# Shaping a nanobody against a DUF7673 protein

The target is a DUF7673 domain-containing protein from Thioalkalivibrio: MPRIATVDADQALDRLLDVALNHSGQARSVRRVLLACYNAPEWPLDLSDLRGLDPDLQASALTAIGLFMEGSDLYKHRPEAPWQAIWDLACQETEDGDRTR

The starting binder is a nanobody (VHH): QLQLQESGPGLVKPSETLSLTCTVSGGSITSSRGGWGWIRQPPGKGLEWIGHIVSSLRAYYEPSLENRVTISVDTSKNQFSLKLSSVTAADTAVYYCARQRGFRTFDHRGQGTLVTVSS

The two are predicted to dock like this:
């Protein structure tokens, strides 16, 4: 089994955050990856979202997941990122009443 | 209706540990939605975020307080708690427990409890 294909952590997070506030299907998937790394029970990750990403976003997503598995907090790693805006946009997409209760 | 109620001593001596409990009713603390946090309001000042714990039990704290603060959950009692060690007069405030939505947004809050740090 090959190792998880990864890029530099800063590169990966820059790439994901560059896309995260866009209004596209890939941006939606990127938001779900980032929020799953913040609070997975609230934002369960659907692996099919990863298959729909362009290859550079797939590599970036895998790197973010790797940081999460090591116990790192993406929120603490990039405290200046627009995390609340990412959360709000994802919330709007899933209707407020359908997310975790 | 989701309700949160703070409890704990209103007076704490300097250098000791401030300990508060939040009892949640009308909803389960084990819900995967949102998180549970503590905020405070020192006299004459605005609200200050202390920290929160999310459904995965990962905790996030205000950096200036991180070395002194612990937030924990007791699922058997449907409660979460705050411990703030080595208190000084600067820690005198009204303390609120809250349900957190997102990263620092709160949609439900308790009534608040005044904690005074006095020698």
């Amino acid at each position: 089994m090959p190792r998880i294909a990864t890029v530099d952590a800063d590169q990966a997070l820059d790439r994901l955050l560059d896309v995260a506030l866009n209004h596209s299907g890939q941006a939606r998937s990127v938001r779900r990856v980032l929020l799953a790394c913040y609070n997975a029970p609230e934002w369960p990750l659907d692996l099919s979202d990863l298959r729909g990403l362009d290859p550079d976003l797939q590599a970036s997503a895998l790197t973010a997941i790797g940081l999460f598995m090591e116990g790192s907090d993406l929120y603490k790693h990039r405290p200046e990122a627009p995390w609340q805006a990412i959360w709000d946009l994802a919330c709007q997409e899933t209707e407020d009443g359908d997310r975790t209760r | 209706q989701l309700q949160l109620q703070e409890s704990g001593p209103g007076l704490v001596k300097p250098s000791e540990t401030l300990s508060l409990t939040c009892t949640v009713s009308g909803g389960s603390i084990t819900s995967s939605r949102g998180g549970w946090g503590w905020i405070r309001q020192p006299p004459g000042k605005g609200l200050e975020w202390i920290g929160h714990i999310v459904s995965s039990l990962r905790a996030y704290y205000e950096p200036s307080l991180e070395n002194r603060v612990t937030i924990s959950v007791d699922t058997s009692k449907n409660q979460f708690s705050l411990k703030l060690s080595s208190v000084t007069a600067a820690d005198t405030a009204v303390y609120y427990c809250a349900r957190q939505r997102g990263f620092r947004t709160f949609d439900h809050r308790g009534q608040g409890t005044l904690v005074t740090v006095s020698s």

The site is mostly helical. It combines the target's aromatic Tyr38, Tyr75, Trp83 and Trp87 with polar residues such as Asn39, Glu42 and Asp73. All three binding loops of the nanobody (CDR1, CDR2 and CDR3) touch it.

All replacements are in the binder, and numbering is sequential along each chain, with no antibody scheme. Every structure and outcome here is a computed prediction, unverified by measurement.

## 1. Ser32Phe and Ser56Lys

Should Ser32Phe with Ser56Lys bind the target worse than the starting design?

Prediction: Yes, far worse. Binder Ser32 in CDR1 and Ser56 in CDR2 both rest against target Pro41, and Ser56 makes a backbone hydrogen bond to target Asn39. The mutant cannot be placed reliably. Larger side chains may crowd this spot, but neither replacement is tested alone.

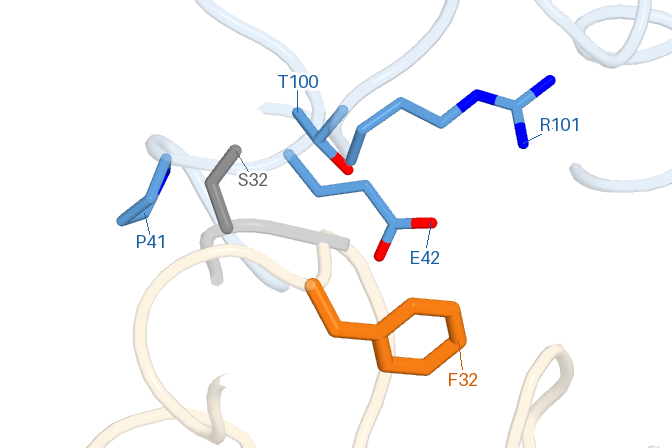
Ser32Phe laid onto the earlier pose, with the old side chain gray, the new one orange, and target Pro41, Glu42, Thr100 and Arg101 blue. The close-ups each come from a single predicted structure, whose polar contacts are dashed; the description keeps to bonds found in a majority of the models.

## 2. Ser55Gly

Is Ser55Gly a good or a bad idea for binding?

Prediction: A bad idea, as expected binding drops sharply. Binder Ser55 in CDR2 only grazes target Asn39 and Pro41, yet the mutant has no dependable pose. Such light contacts do not explain the loss, though glycine may make the loop too flexible.

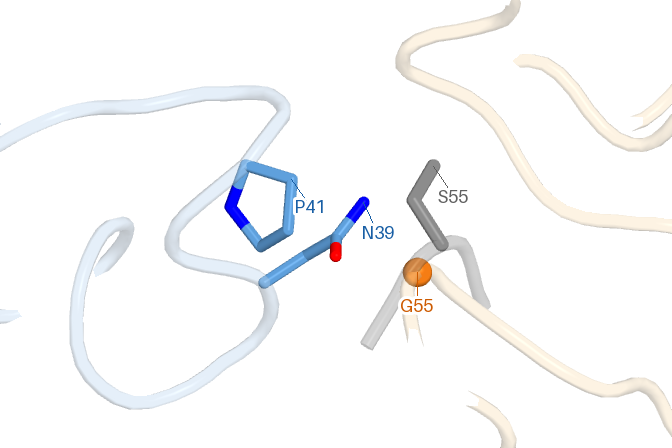
Ser55Gly laid onto the earlier pose, beside target Asn39 and Pro41.

## 3. Ser31Val and Ser56Gln

Does Ser31Val with Ser56Gln give the target a stronger partner?

Prediction: No, a far weaker one. Binder Ser31 in CDR1 has no lasting target contact, while Ser56 meets target Asn39 and Pro41. How the mutant sits is uncertain. A second loss with a longer residue at 56 suggests limited room, although the accompanying replacements could be responsible.

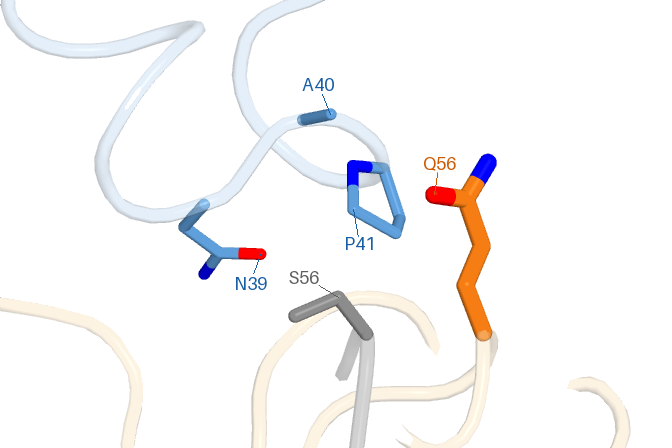
Ser56Gln beside target Asn39, Ala40 and Pro41.

## 4. Arg58Tyr

Should we expect Arg58Tyr to bind worse than the best design so far?

Prediction: Yes, much worse. Binder Arg58 in CDR2 lies against target Asp73 and forms a salt bridge with it. No convincing complex emerges with tyrosine, plausibly because its neutral ring cannot supply the positive charge that complements aspartate.

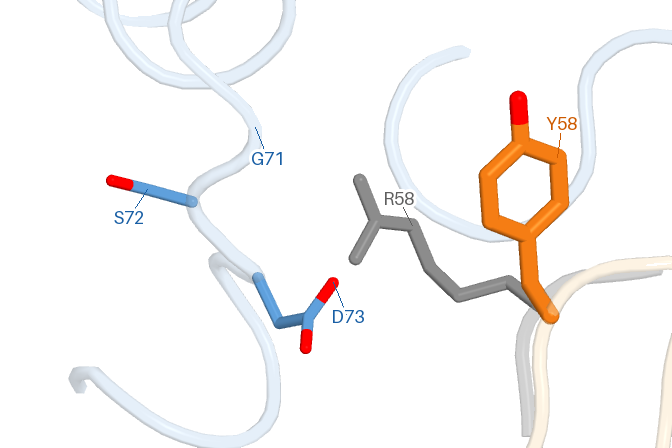
Arg58Tyr laid onto the earlier pose, near target Gly71, Ser72 and Asp73.

## 5. Phe103Leu

Phe103Leu: good or bad for binding?

Prediction: Bad, as modelled binding drops. Binder Phe103 in CDR3 nestles among target Leu35, Tyr38, Tyr75, Trp83 and Trp87, with a backbone hydrogen bond to target Gln84. The mutant's placement is unresolved. Leucine remains hydrophobic but probably fits this aromatic cluster less well than a broad, flat ring.

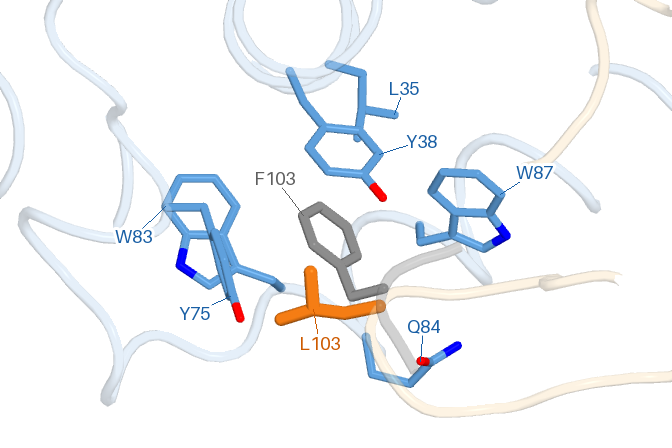
Phe103Leu among target Leu35, Tyr38, Tyr75, Trp83 and Trp87.

## 6. Ser32Leu and Phe103Tyr

Would Ser32Leu with Phe103Tyr make a stronger partner?

Prediction: No, a weaker one. Leucine adds bulk where serine touched target Pro41, and tyrosine adds a hydroxyl to the ring that occupied the target's aromatic cluster. Burying a hydroxyl can be costly, but the mutant has no trustworthy pose and either replacement could be at fault.

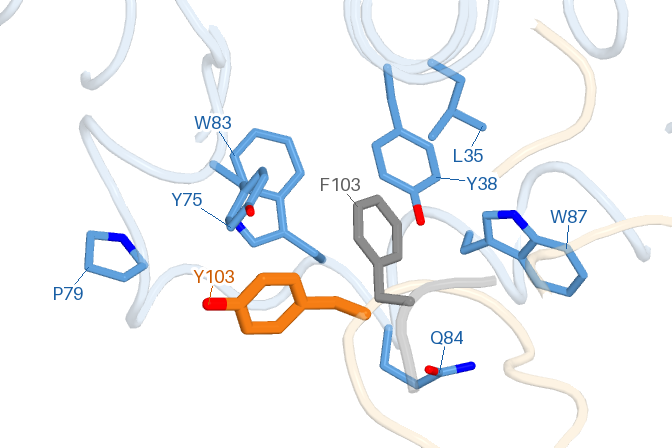
Phe103Tyr among target Leu35, Tyr38, Tyr75, Pro79, Trp83 and Trp87.

## 7. Tyr60Ala

Is Tyr60Ala likely to bind worse than the best design so far?

Prediction: Yes, by a wide margin. Binder Tyr60 in CDR2 presses against target Tyr38, Asp73 and Tyr75, and hydrogen-bonds to the backbone of Tyr38. Alanine has neither ring nor hydroxyl, which may be why the mutant finds no clear position on the target.

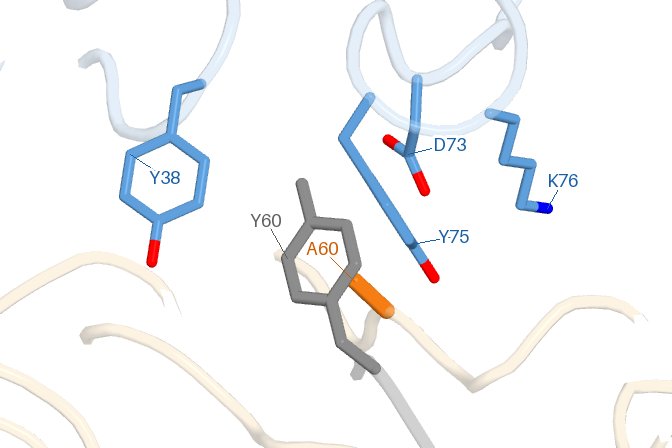
Tyr60Ala facing target Tyr38, Asp73, Tyr75 and Lys76.

## 8. Ser32Asp and Tyr60Val

Is Ser32Asp with Tyr60Val a good or a bad idea?

Prediction: A bad one, with a steep fall in computed binding. Aspartate brings a charge to the position beside target Pro41, while valine removes the ring that met target Tyr38, Asp73 and Tyr75. The new contacts are uncertain. Given Tyr60Ala, losing the ring could suffice, but the aspartate's share is unknown.

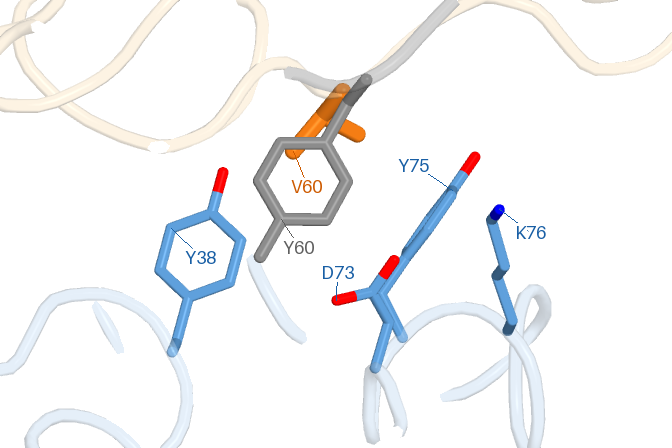
Tyr60Val facing target Tyr38, Asp73, Tyr75 and Lys76.

## 9. Thr105Arg

Does Thr105Arg give the target a stronger partner?

Prediction: Yes, a stronger one. Binder Thr105 in CDR3 hardly reaches target Gln84. Arginine lies along that residue, shares a backbone hydrogen bond with it and forms a salt bridge with target Asp88. Its length and charge both appear to suit this helix. Thr105Arg is carried forward.

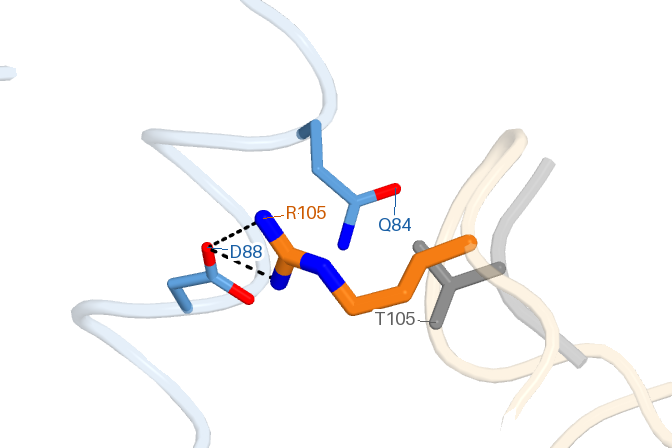
Thr105Arg beside target Gln84 and Asp88.

## 10. Val54Trp

Should Val54Trp bind worse than the best design so far?

Prediction: Yes, far worse. Binder Val54 in CDR2 fits against target Tyr38 and Asn39. With tryptophan, the complex cannot be modelled with confidence. The double ring is probably too large for a space that suits compact valine.

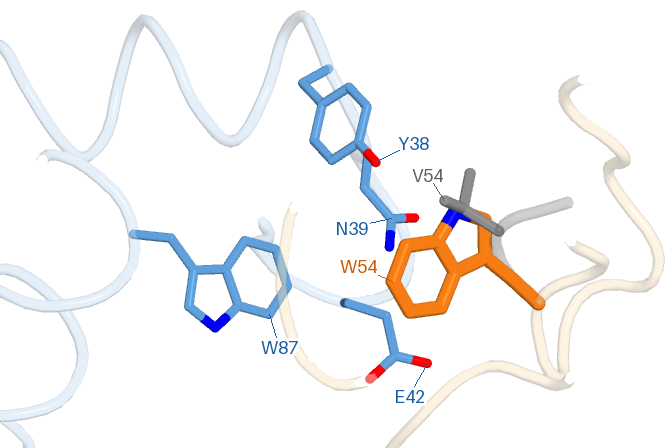
Val54Trp near target Tyr38, Asn39, Glu42 and Trp87.

## 11. Gly34Asn

Gly34Asn: good or bad for binding?

Prediction: Neither, as expected binding holds steady. Binder Gly34 in CDR1 makes a backbone hydrogen bond to target Glu42, whereas asparagine keeps no consistent contact. That bond therefore seems dispensable, but with nothing gained, glycine stays.

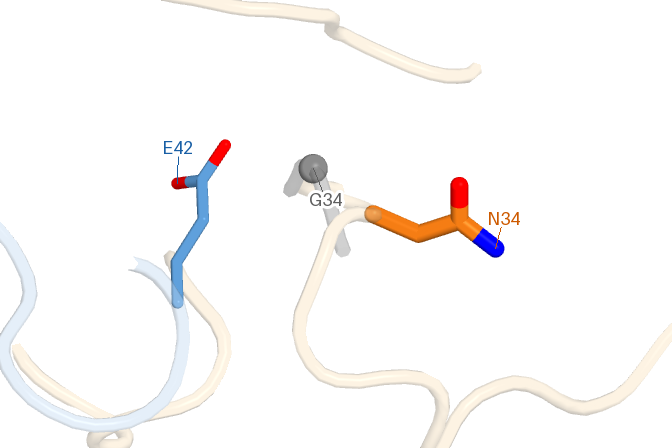
Gly34Asn near target Glu42.

## 12. Gly102Tyr and Phe103Val

Would Gly102Tyr with Phe103Val make a stronger partner?

Prediction: No, a much weaker one. In CDR3, binder Gly102 makes a backbone hydrogen bond to target Tyr38, and binder Phe103 contacts target Tyr38, Tyr75 and Trp83. The mutant has no reliable pose. Losing the ring at 103 probably hurts, as with leucine, and bulk at 102 may add to the cost.

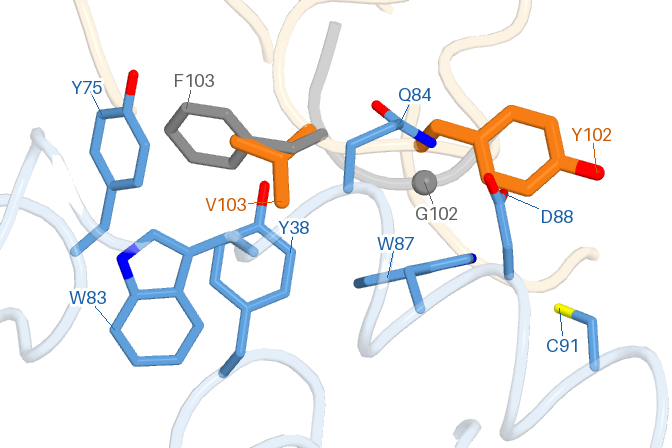
Gly102Tyr and Phe103Val near target Tyr38, Tyr75, Trp83 and Trp87.

## 13. Gln100Glu

Should we expect Gln100Glu to bind worse than the best design so far?

Prediction: No, it should bind better. Binder Gln100 in CDR3 has no persistent target contact, but glutamate hydrogen-bonds to target Tyr38. A carboxylate is a good acceptor for a tyrosine hydroxyl, which may outweigh two losses: binder Gly102 gives up its bond to Tyr38, and binder Arg101 leaves target Trp87. Gln100Glu is kept alongside Thr105Arg.

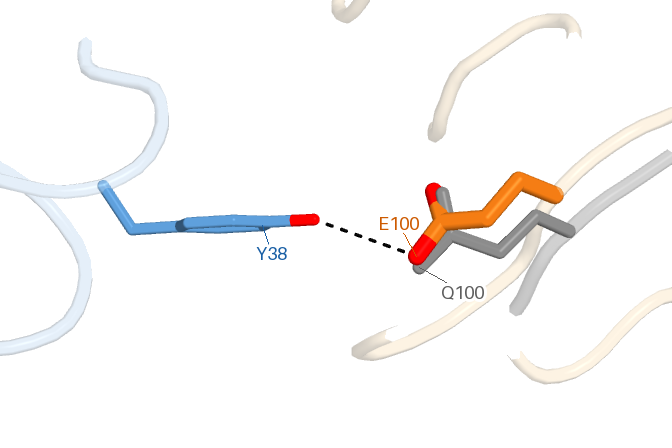
Gln100Glu beside target Tyr38.

## 14. Gly35Ser and Tyr60Phe

Is Gly35Ser with Tyr60Phe a good or a bad idea?

Prediction: A bad idea, as modelled binding falls. Binder position 35 in CDR1 makes no lasting target contact as either residue. Phenylalanine at 60 keeps the ring contacts and adds target Lys76, but loses the hydrogen bond to the backbone of target Tyr38, which binder Arg58 takes up.

Binder Arg101 and Phe103 gain packing against target Trp87 and Gln84, respectively. However, the hydrogen bonds from binder Gly34 to target Glu42 and from binder Glu100 to target Tyr38 disappear. Those losses may dominate, though this mutant cannot show which replacement causes them.

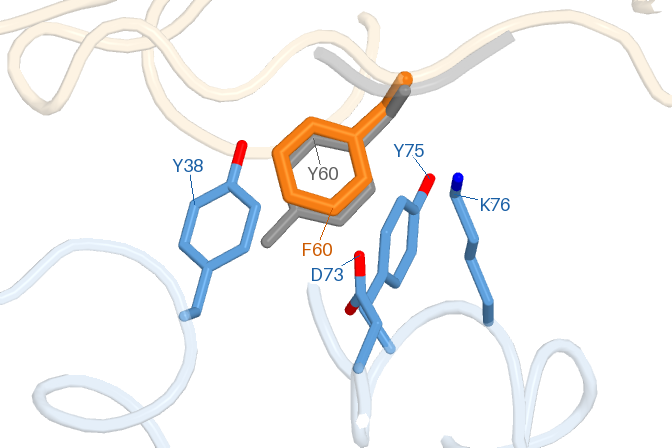
Tyr60Phe facing target Tyr38, Asp73, Tyr75 and Lys76.

## 15. Tyr60Phe and Arg104Phe

Does Tyr60Phe with Arg104Phe give the target a stronger partner?

Prediction: Yes, a stronger one. Binder Arg104 in CDR3 only brushes target Tyr75, whereas phenylalanine there settles against target Tyr38 and Tyr75. Binder Phe60 still touches target Tyr38 and Asp73, without the old hydrogen bond or Tyr75 contact. Binder Arg101 gains a salt bridge to target Glu42 and returns to target Trp87, while binder Phe103 loses target Leu35.

An extra ring against the target's tyrosines is a plausible explanation, but neither replacement is tested alone. Both are carried forward.

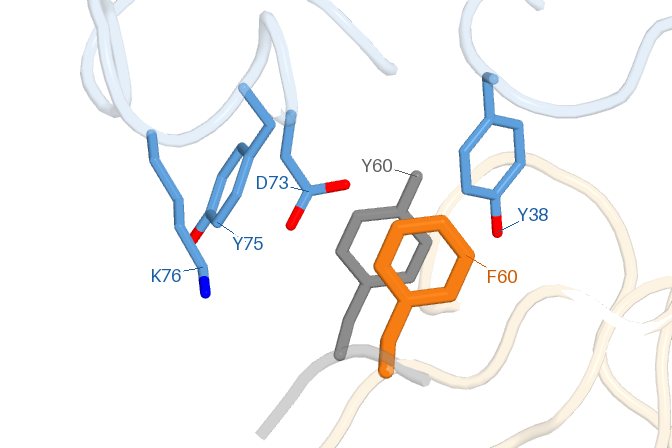
Tyr60Phe beside target Tyr38, Asp73, Tyr75 and Lys76.

## 16. Gly35Ser

Is Gly35Ser alone likely to bind worse than the best design so far?

Prediction: Yes, far worse. Neither glycine nor serine engages the target steadily, yet binder Phe103 trades its contact with target Tyr75 for one with target Leu35. That swap hardly explains so large a loss. A side chain at 35 may disturb the binder's own loop packing, which could also account for mutant 14.

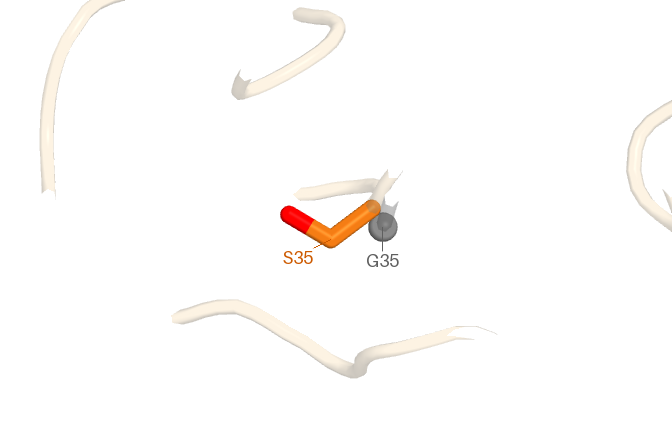
Gly35Ser, with no target residue close enough to be drawn.

## 17. Ser32Pro

Ser32Pro: good or bad for binding?

Prediction: Neither, with computed binding about the same. Serine and proline both rest against target Pro41, so CDR1 seems to accept a compact, rigid residue here without benefiting. Serine stays.

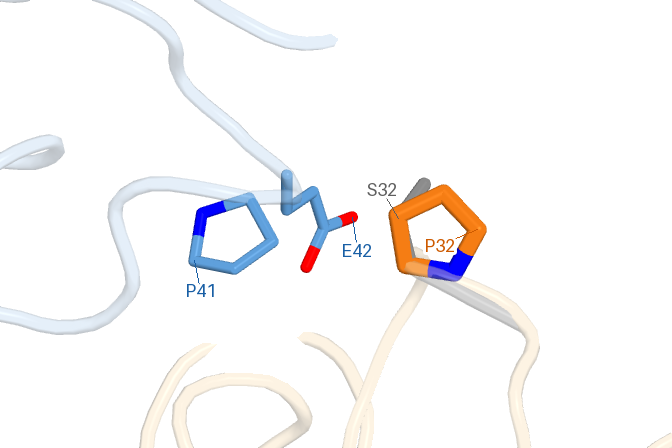
Ser32Pro beside target Pro41 and Glu42.

## 18. Arg101Leu and Arg105Gly

Would Arg101Leu with Arg105Gly make a stronger partner?

Prediction: No, a far weaker one. Binder Arg101 pairs with target Glu42 and leans on target Trp87, while binder Arg105 pairs with target Asp88 and holds target Gln84. The mutant cannot be positioned with confidence. Removing both CDR3 salt bridges is the likely cause, though their separate weights are unknown.

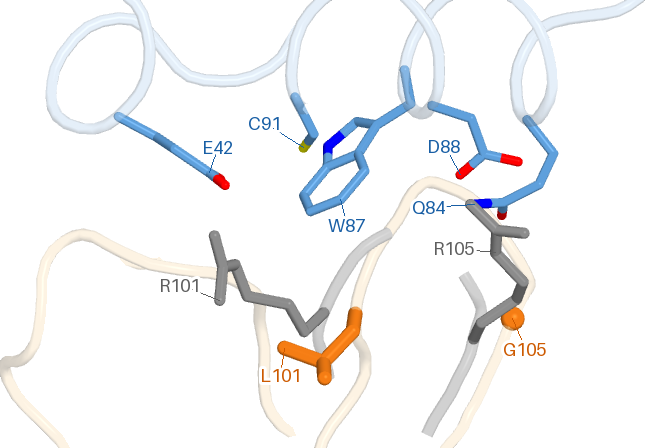
Arg101Leu and Arg105Gly near target Glu42, Gln84, Trp87 and Asp88.

## The final design

The best design overall carries Tyr60Phe, Gln100Glu, Arg104Phe and Thr105Arg. It is predicted to bind far better than the start, with moderate confidence in the modelled interface.

Its sequence is: QLQLQESGPGLVKPSETLSLTCTVSGGSITSSRGGWGWIRQPPGKGLEWIGHIVSSLRAFYEPSLENRVTISVDTSKNQFSLKLSSVTAADTAVYYCARERGFFRFDHRGQGTLVTVSS

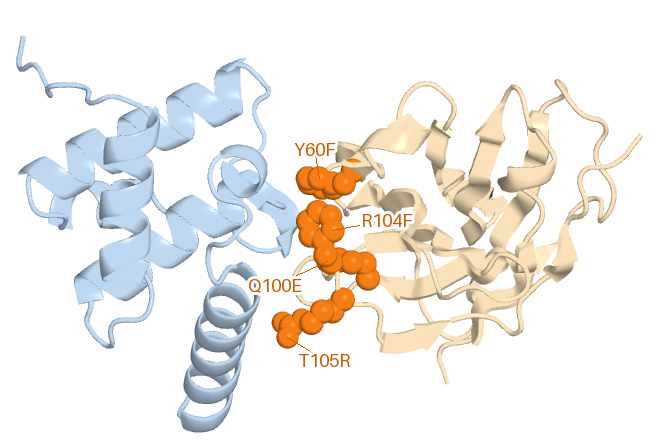
The whole final complex, with the target pale blue, the binder pale orange and the side chains that differ from the start as orange spheres.

## What does this target want from a binder?

The predictions favor aromatic rings against the target's aromatic cluster, especially Tyr38 and Tyr75. Phenylalanine fares best of the residues tried at binder position 103. Position 60 appears to need a ring, and can do without the hydroxyl when 104 is also phenylalanine.

Around these rings, they favor complementary polar groups: binder Glu100 for target Tyr38, and binder arginines at 58, 101 and 105 for target Asp73, Glu42 and Asp88, respectively.

They also favor keeping the binder's small Gly35, Val54 and Ser55, the last of which hydrogen-bonds to target Asn39 in the final model. Keeping binder Ser56 and Gly102 looks prudent, though that evidence comes only from double mutants. Asparagine at 34 and proline at 32 are tolerated without predicted gain.

The changes they disfavor are removing the central rings, neutralizing the salt-bridging arginines, crowding CDR2 and adding serine at 35, where even a residue with no direct contact appears to matter.